Biochemist: The target is a halobacterial output domain-containing protein from Haloferacales.

Target sequence: MEASWSSGESTSLAVEILRKIARLEGDDVADLPPLGRTIDVEAVEQVAQTEGTRISFRYLGYEVVVADGQVAINDR

Starting antibody Fv, numbered sequentially along each chain: VH: QVQLVQSGAEVKKPGASVKVSCKASGYTFTSGAMHWVRQAPGQRLEWMGDINPKEGNTGYNQKFKGRVTITRDTSASTAYMELSSLRSEDTAVYYCARRVRGALDSWGQGTLVTVSS VL: DIVMTQSPLSLPVTPGEPASISCRSRQSLGNDPSNTVLAWYLQKPGQSPQLLIYKVSNRASGVPDRFSGSGSGTDFTLKISRVEAEDVGVYYCFQREQLPYTFGGGTKLEIK

Folding the sequences together gives this model.
Amino acid sequence: MEASWSSGESTSLAVEILRKIARLEGDDVADLPPLGRTIDVEAVEQVAQTEGTRISFRYLGYEVVVADGQVAINDR
Amino acid sequence: QVQLVQSGAEVKKPGASVKVSCKASGYTFTSGAMHWVRQAPGQRLEWMGDINPKEGNTGYNQKFKGRVTITRDTSASTAYMELSSLRSEDTAVYYCARRVRGALDSWGQGTLVTVSS
Amino acid sequence: DIVMTQSPLSLPVTPGEPASISCRSRQSLGNDPSNTVLAWYLQKPGQSPQLLIYKVSNRASGVPDRFSGSGSGTDFTLKISRVEAEDVGVYYCFQREQLPYTFGGGTKLEIK
Repeated sequence: MEASWSSGESTSLAVEILRKIARLEGDDVADLPPLGRTIDVEAVEQVAQTEGTRISFRYLGYEVVVADGQVAINDR
Repeated sequence: QVQLVQSGAEVKKPGASVKVSCKASGYTFTSGAMHWVRQAPGQRLEWMGDINPKEGNTGYNQKFKGRVTITRDTSASTAYMELSSLRSEDTAVYYCARRVRGALDSWGQGTLVTVSS
Repeated sequence: DIVMTQSPLSLPVTPGEPASISCRSRQSLGNDPSNTVLAWYLQKPGQSPQLLIYKVSNRASGVPDRFSGSGSGTDFTLKISRVEAEDVGVYYCFQREQLPYTFGGGTKLEIK
């Protein structure tokens, strides 16, 4: 009911990830599973703000990489 | 309606290359990845690789590393798969398929490539 | 590579009876089915594959509700509540969790 996206933390990182994946999936962002069921979104956003950090995780069969405040989807 | 129309059957000799085309219609070509899958006679489906049609980046099955190249021409709404250094075991039907909601939702009609001496 | 093993390899069914097809991955595909990229395809004789089920349990557009999918982890099942003649063909499961993406070996459904 309360989606992970309603947490009140920086939604720009999570939204960017979901937009990129929605485009690859051919889906609407609203139809994707909550990112918070895969990762601790607040923790990832905190670490991503630190220069020189790199975090990766898999979501819907994609490798998501967050490095230096940037999001990349390595599996297309 | 979504359609993926592939180029016609090919007969090749070992060592040659083949390039199969897949023309898309009925949707925005740059939305959703395009995959290539093959099926040798009597065998299971085998994933070869895919392409993000908007950005052009690709991923490949390591089995085919160095032999498969997937490209696209966005102005023609067409994806291509080229397989080089052909061997007799590359005889198969080659399919393109569009990814929607994580799965290969729309498939081309298939292109038979026969590799024989 | 994640090996996908299907059973049975051949499944003769009387029309109107149920059918169940198993797909087992050598490695876990995750414990959350809504975030598990496991699909089922039917390849009818002489045709391209067609999508039946995506993300474990979601029916693709136009797929009759007699088809259902379930499972998590390493074990996945496709069920047909009442088999019809047009259901004949080879069924494949497919994972897109790890490269390279892999298909199961197939289950041939036949009418007795």

Structural biologist: All structures and binding changes here are a computational model's predictions, not experimental observations.

Biochemist: What happens with heavy-chain G32->E and light-chain E97->A?

Structural biologist: The pair gives a poorer predicted binder than the start, which remains the working design. Heavy-chain G32 in CDR-H1 and light-chain E97 in CDR-L3 originally hydrogen-bond through their backbones to target R23 and R58, respectively. The variant cannot be placed reliably, so its contacts are unknown and either mutation could be responsible.

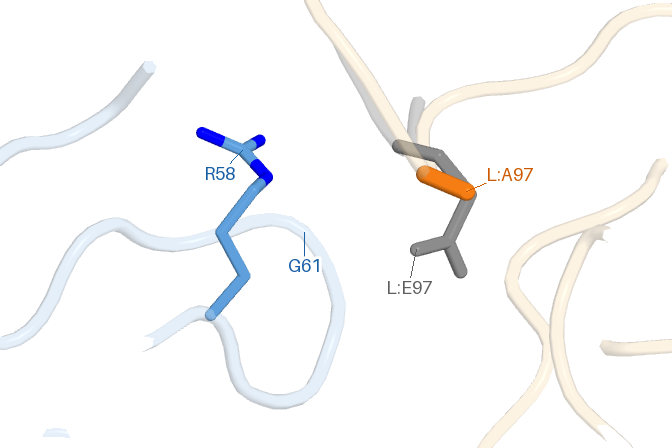
Light-chain E97->A beside target R58 and G61, with the old side chain gray, the new one orange and target residues blue. Dashes in these pictures mark polar contacts in a single prediction; only those that persist from model to model count as bonds in the text.

Biochemist: And light-chain V37->N by itself?

Structural biologist: That is also a poorer predicted binder and is dropped. The CDR-L1 valine rests against target L60, while the asparagine variant has no dependable pose. A polar amide probably makes an unsuitable neighbor for that leucine.

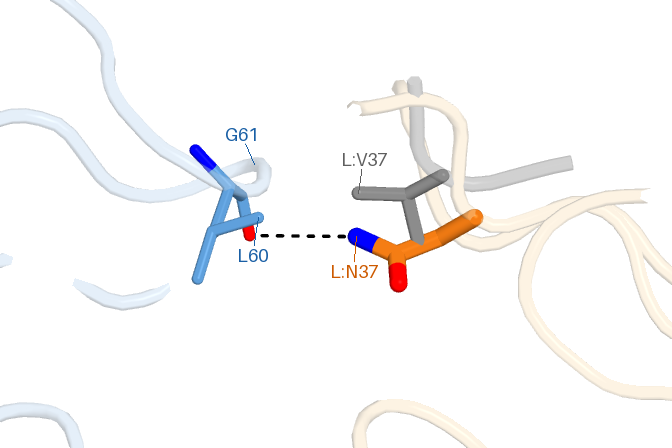
Light-chain V37->N near target L60 and G61.

Biochemist: How about heavy-chain R101->Y with G102->A?

Structural biologist: The predicted binder is poorer, so neither is kept. Both original CDR-H3 residues use their backbones to hydrogen-bond with target E25. The variant's position is uncertain; replacing glycine might restrict the loop's shape, but that cannot be separated from the tyrosine's effect.

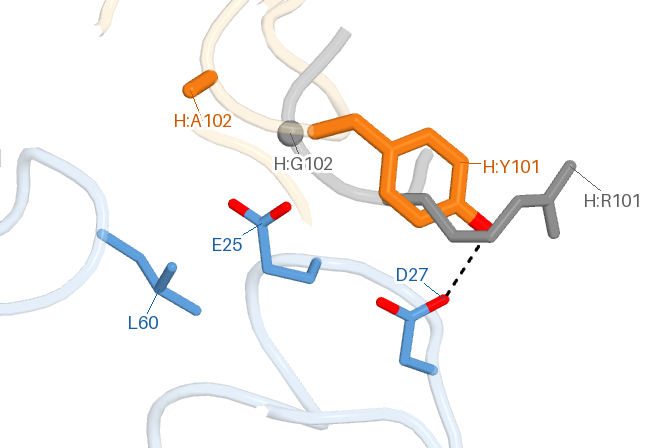
Heavy-chain R101->Y and G102->A with target E25, D27 and L60.

Biochemist: What do light-chain D32->Q and E97->L do?

Structural biologist: They yield a comparable predicted binder, and the working design stands. In CDR-L1, the aspartate's salt bridge to target R37 dwindles to a glancing contact from glutamine. Light-chain L97 retains the backbone hydrogen bond to target R58, which evidently does not need glutamate's side chain.

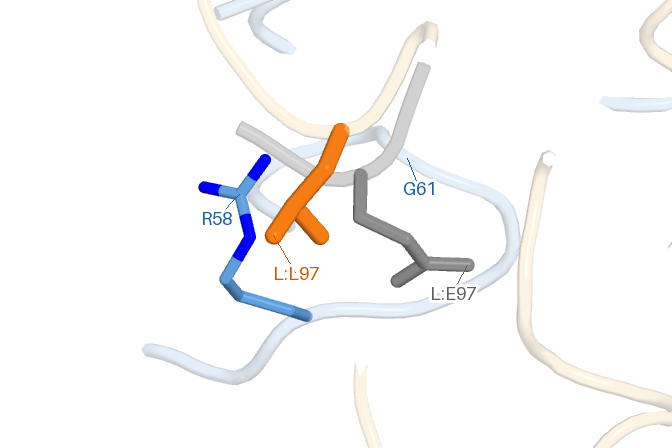
Light-chain E97->L beside target R58 and G61.

Biochemist: Next come heavy-chain K54->W and G59->V.

Structural biologist: This is a better predicted binder and becomes the working design. Both positions are in CDR-H2. The lysine puts a positive charge near target R23, whereas tryptophan lies against that arginine. The glycine only grazes target R76, whereas valine packs against target D75. Relieved repulsion and added packing could both help, and the credit cannot be divided.

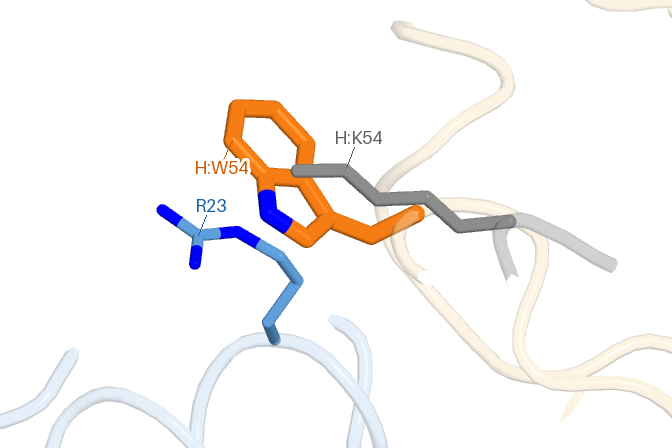
Heavy-chain K54->W next to target R23.

Biochemist: On that background, what about heavy-chain G32->D and A33->Q?

Structural biologist: They make a poorer predicted binder and are discarded. The original CDR-H1 residues form backbone-to-backbone hydrogen bonds with target R23 and L24, respectively. Such a close approach may leave little room for larger side chains, though the variant gives no trustworthy pose to check.

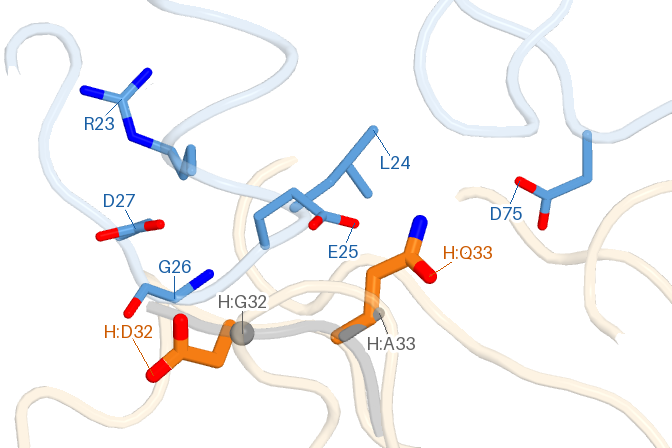
Heavy-chain G32->D and A33->Q, laid onto the earlier design's pose, with target R23, L24, E25 and G26.

Biochemist: Suppose heavy-chain W54->G is combined with R101->G.

Structural biologist: The result is a poorer predicted binder, and both residues stay as they were. The tryptophan's packing against target R23 and the arginine's against target D27 need side chains that glycine lacks. Looser loops might also disturb the backbone bond from heavy-chain R101 to target E25, but the variant's placement is unresolved.

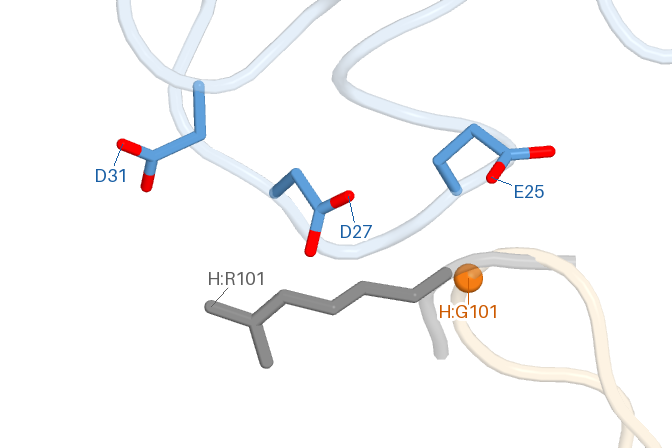
Heavy-chain R101->G with target E25, D27 and D31.

Biochemist: How does heavy-chain G32->I fare with light-chain Y101->H?

Structural biologist: It is a much poorer predicted binder, so it is set aside. At stake are the glycine's backbone bond to target R23 and the CDR-L3 tyrosine's hydrogen bond to target D75. No reliable pose emerges. Every replacement of heavy-chain G32 so far accompanies a decline, suggesting tight space, although each comes with a second mutation.

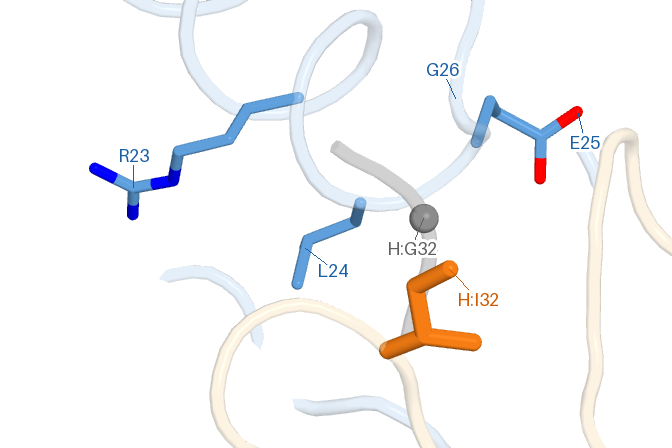
Heavy-chain G32->I beside target R23, L24, E25 and G26.

Biochemist: What about heavy-chain D50->E alone?

Structural biologist: We get a poorer predicted binder and retain the aspartate. Either residue at this CDR-H2 position places a negative charge near target D75. The longer glutamate may aggravate the repulsion, but the contacts themselves do not explain the difference.

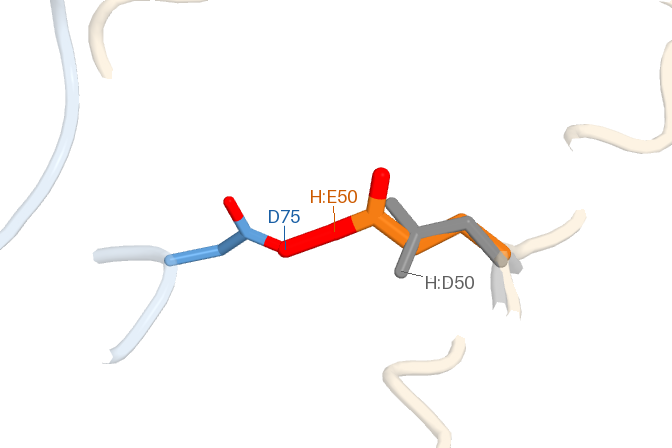
Heavy-chain D50->E near target D75.

Biochemist: And light-chain N35->M?

Structural biologist: That mutation produces a better predicted binder and joins the working design. The CDR-L1 asparagine hydrogen-bonds to the backbone of target L60; methionine instead nestles against target P33, Y59 and L60. Its flexible, nonpolar side chain appears to suit this hydrophobic patch well enough to outweigh the lost bond.

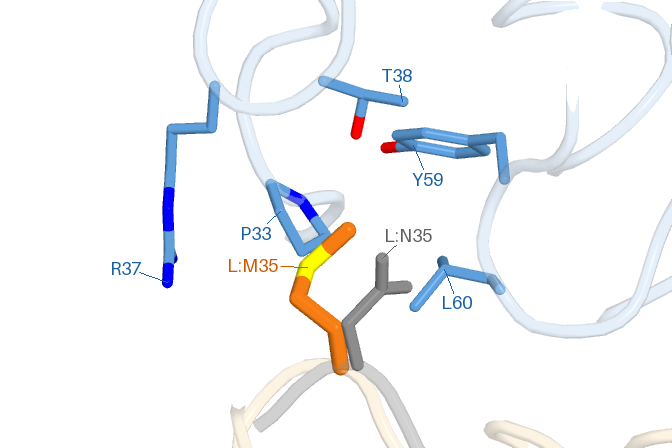
Light-chain N35->M among target P33, R37, T38, Y59 and L60.

Biochemist: What comes of heavy-chain W54->A?

Structural biologist: It is an essentially equivalent predicted binder, and tryptophan stays. Alanine still touches target R23, so the large ring seems dispensable. The earlier gain may owe more to removing lysine's charge, or to heavy-chain V59.

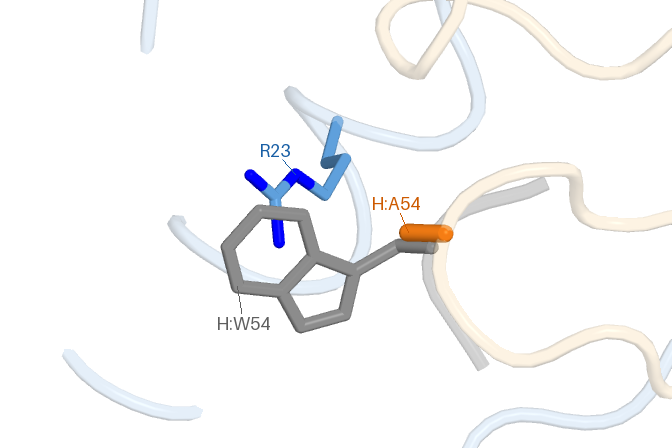
Heavy-chain W54->A next to target R23.

Biochemist: Then take heavy-chain W54->R with light-chain E97->T.

Structural biologist: Together they give a poorer predicted binder and are not adopted. Arginine packs against target R23 as tryptophan does, but brings back the neighboring positive charge. Light-chain E97 by now only brushes target G61 and R76, while threonine restores the backbone bond to target R58. Light-chain K55 also gains a salt bridge to target E25. Repulsion plausibly outweighs these gains, though this round does not isolate it.

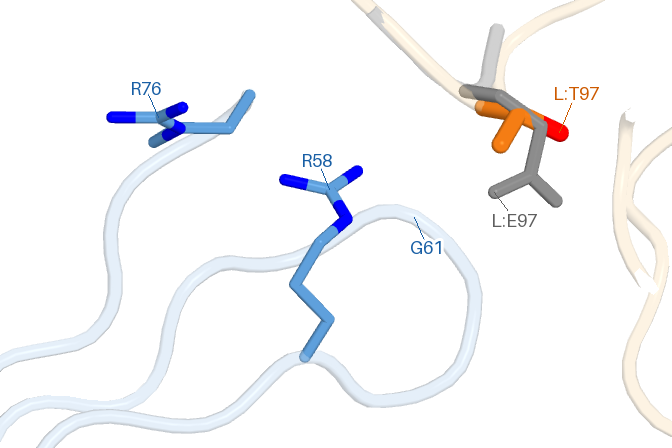
Light-chain E97->T with target R58, G61 and R76.

Biochemist: Where do heavy-chain N57->D and R99->H lead?

Structural biologist: To a better predicted binder, and both are carried forward. In CDR-H2, the asparagine has no consistent partner, but aspartate engages target R76 through a salt bridge, packing and a backbone hydrogen bond. In CDR-H3, the arginine packs against target E25, hydrogen-bonds to target Y62 and pairs with target D75. Histidine instead lies against target L24 and E25, hydrogen-bonding to the latter.

Biochemist: Does anything change around them?

Structural biologist: Heavy-chain D50 trades its unfavorable proximity to target D75 for a salt bridge with target R76, and heavy-chain V59 switches partners likewise. Heavy-chain A33 gains packing against target L24, while light-chain L99 loses contact with target D75. The acidic CDR-H2 seems better matched to the target's terminal arginine, but the benefit belongs to the pair of mutations.

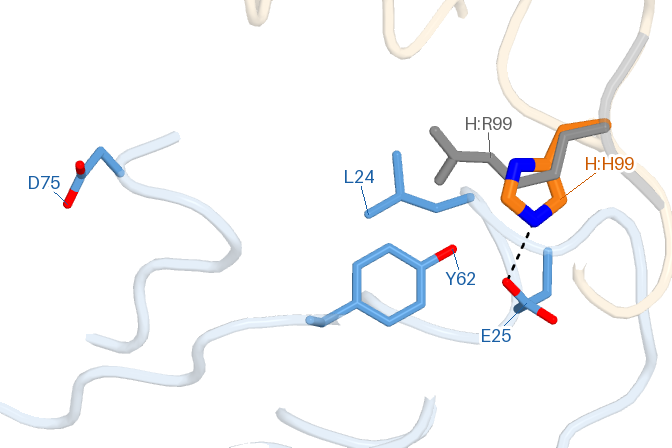
Heavy-chain R99->H among target L24, E25, Y62 and D75.

Biochemist: What follows from heavy-chain A33->V and light-chain R96->V?

Structural biologist: A far poorer predicted binder, which is not retained. The alanine packs against target L24 and bonds to its backbone. The CDR-L3 arginine forms a salt bridge with target E25, hydrogen-bonds to the backbone of target L60 and leans on target Y62. Valine lacks that reach and charge, and may crowd the alanine's site, though the variant cannot be positioned with confidence.

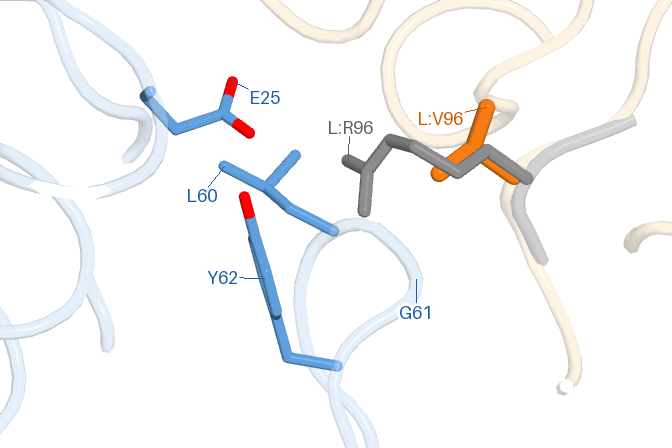
Light-chain R96->V, laid onto the earlier design's pose, with target E25, L60, G61 and Y62.

Biochemist: And heavy-chain T58->W with light-chain R96->M?

Structural biologist: This too is a much poorer predicted binder, leaving the working design intact. Threonine and tryptophan in CDR-H2 both merely skim target R76. Methionine loses the arginine's interactions with target E25, L60 and Y62 and hardly reaches target G61. The antibody shifts, costing heavy-chain A33 its packing on target L24, and heavy-chain D57 its packing and salt bridge with target R76. Both rounds that remove light-chain R96 suffer heavily, suggesting it is an anchor, although neither changes it alone.

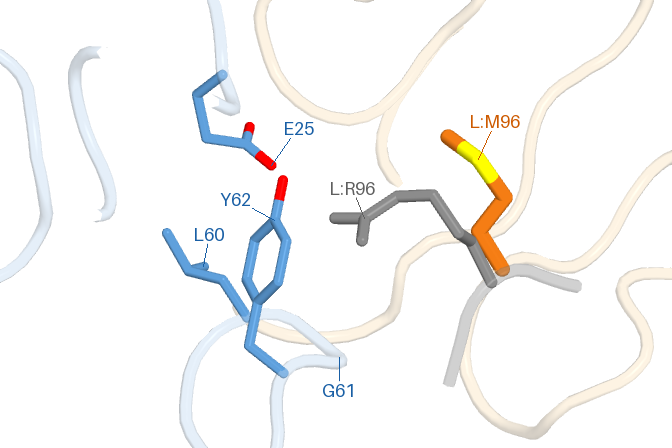
Light-chain R96->M with target E25, L60, G61 and Y62.

Biochemist: How do heavy-chain R101->N and light-chain D32->N compare?

Structural biologist: The variant is about as good a predicted binder, so nothing is replaced. Heavy-chain N101 keeps the backbone bond to target E25 but gives up packing against target D27. Light-chain N32 loses the salt bridge to target R37 and finds no lasting substitute. As with the earlier glutamine, that bridge looks expendable.

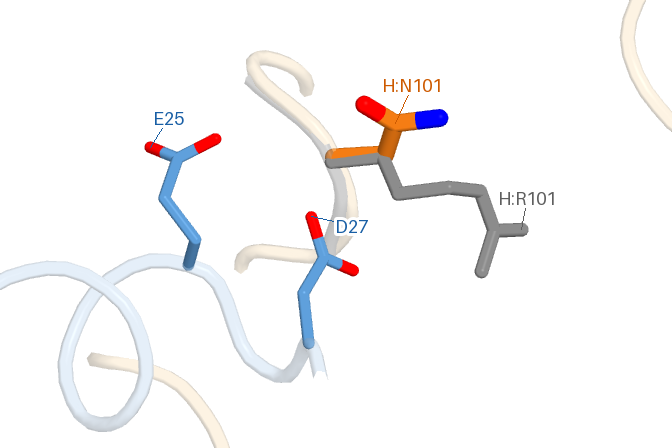
Heavy-chain R101->N beside target E25 and D27.

Biochemist: What about heavy-chain W54->F?

Structural biologist: It is a similar predicted binder, and tryptophan remains. Phenylalanine also packs against target R23. Together with the alanine result, this suggests the site accepts nonpolar side chains of quite different sizes.

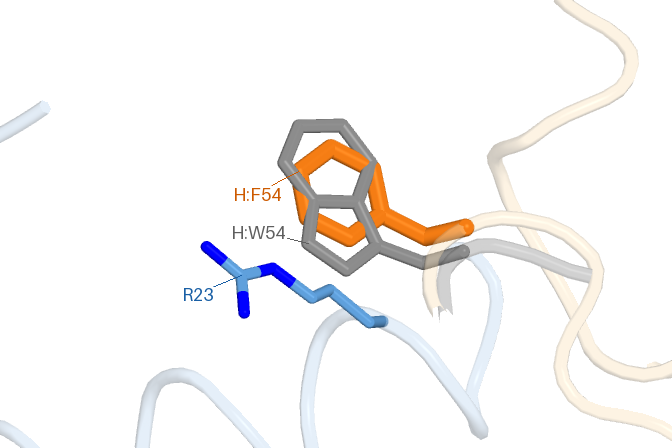
Heavy-chain W54->F next to target R23.

Biochemist: Which design comes out best overall?

Structural biologist: The one carrying heavy-chain K54->W, N57->D, G59->V and R99->H with light-chain N35->M. It is a far better predicted binder than the start, with moderate confidence in its modelled interface.

Its sequence is: VH: QVQLVQSGAEVKKPGASVKVSCKASGYTFTSGAMHWVRQAPGQRLEWMGDINPWEGDTVYNQKFKGRVTITRDTSASTAYMELSSLRSEDTAVYYCARHVRGALDSWGQGTLVTVSS VL: DIVMTQSPLSLPVTPGEPASISCRSRQSLGNDPSMTVLAWYLQKPGQSPQLLIYKVSNRASGVPDRFSGSGSGTDFTLKISRVEAEDVGVYYCFQREQLPYTFGGGTKLEIK

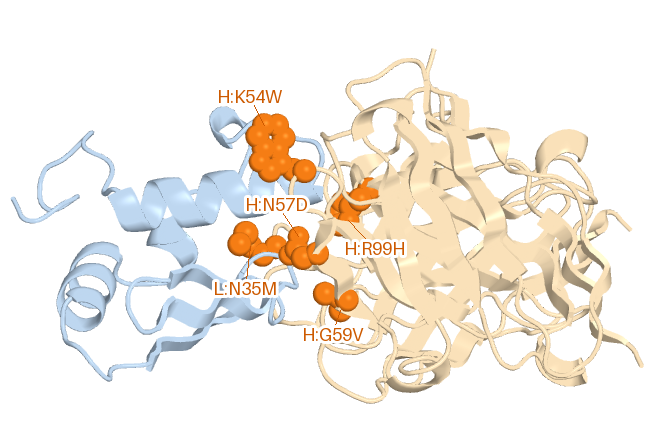
The final complex, with the target pale blue, the binder pale orange and side chains that differ from the start as orange spheres.

Biochemist: So what does this target want from a binder?

Structural biologist: The predictions favor a close backbone fit to target R23, L24 and E25, supplied by small heavy-chain G32, A33 and G102 and the backbone at heavy-chain position 101. Target E25 is also met by heavy-chain H99 and by the long, positive light-chain R96, which reaches target L60 and Y62 as well. Nonpolar light-chain M35 and V37 suit the patch around target P33, Y59 and L60. Acidic heavy-chain D50 and D57, with V59 alongside, accommodate target R76, while acidic heavy-chain E55 pairs with target K20 and R23.

They argue against a positive charge at heavy-chain position 54, bulk at heavy-chain positions 32 and 33, and removing light-chain R96, though those lessons rest on paired mutations. Single mutations disfavor asparagine at light-chain position 37 and glutamate at heavy-chain position 50, the latter tried only before target R76 becomes its partner. There appears to be more freedom at light-chain position 32 and in the size of the nonpolar residue at heavy-chain position 54.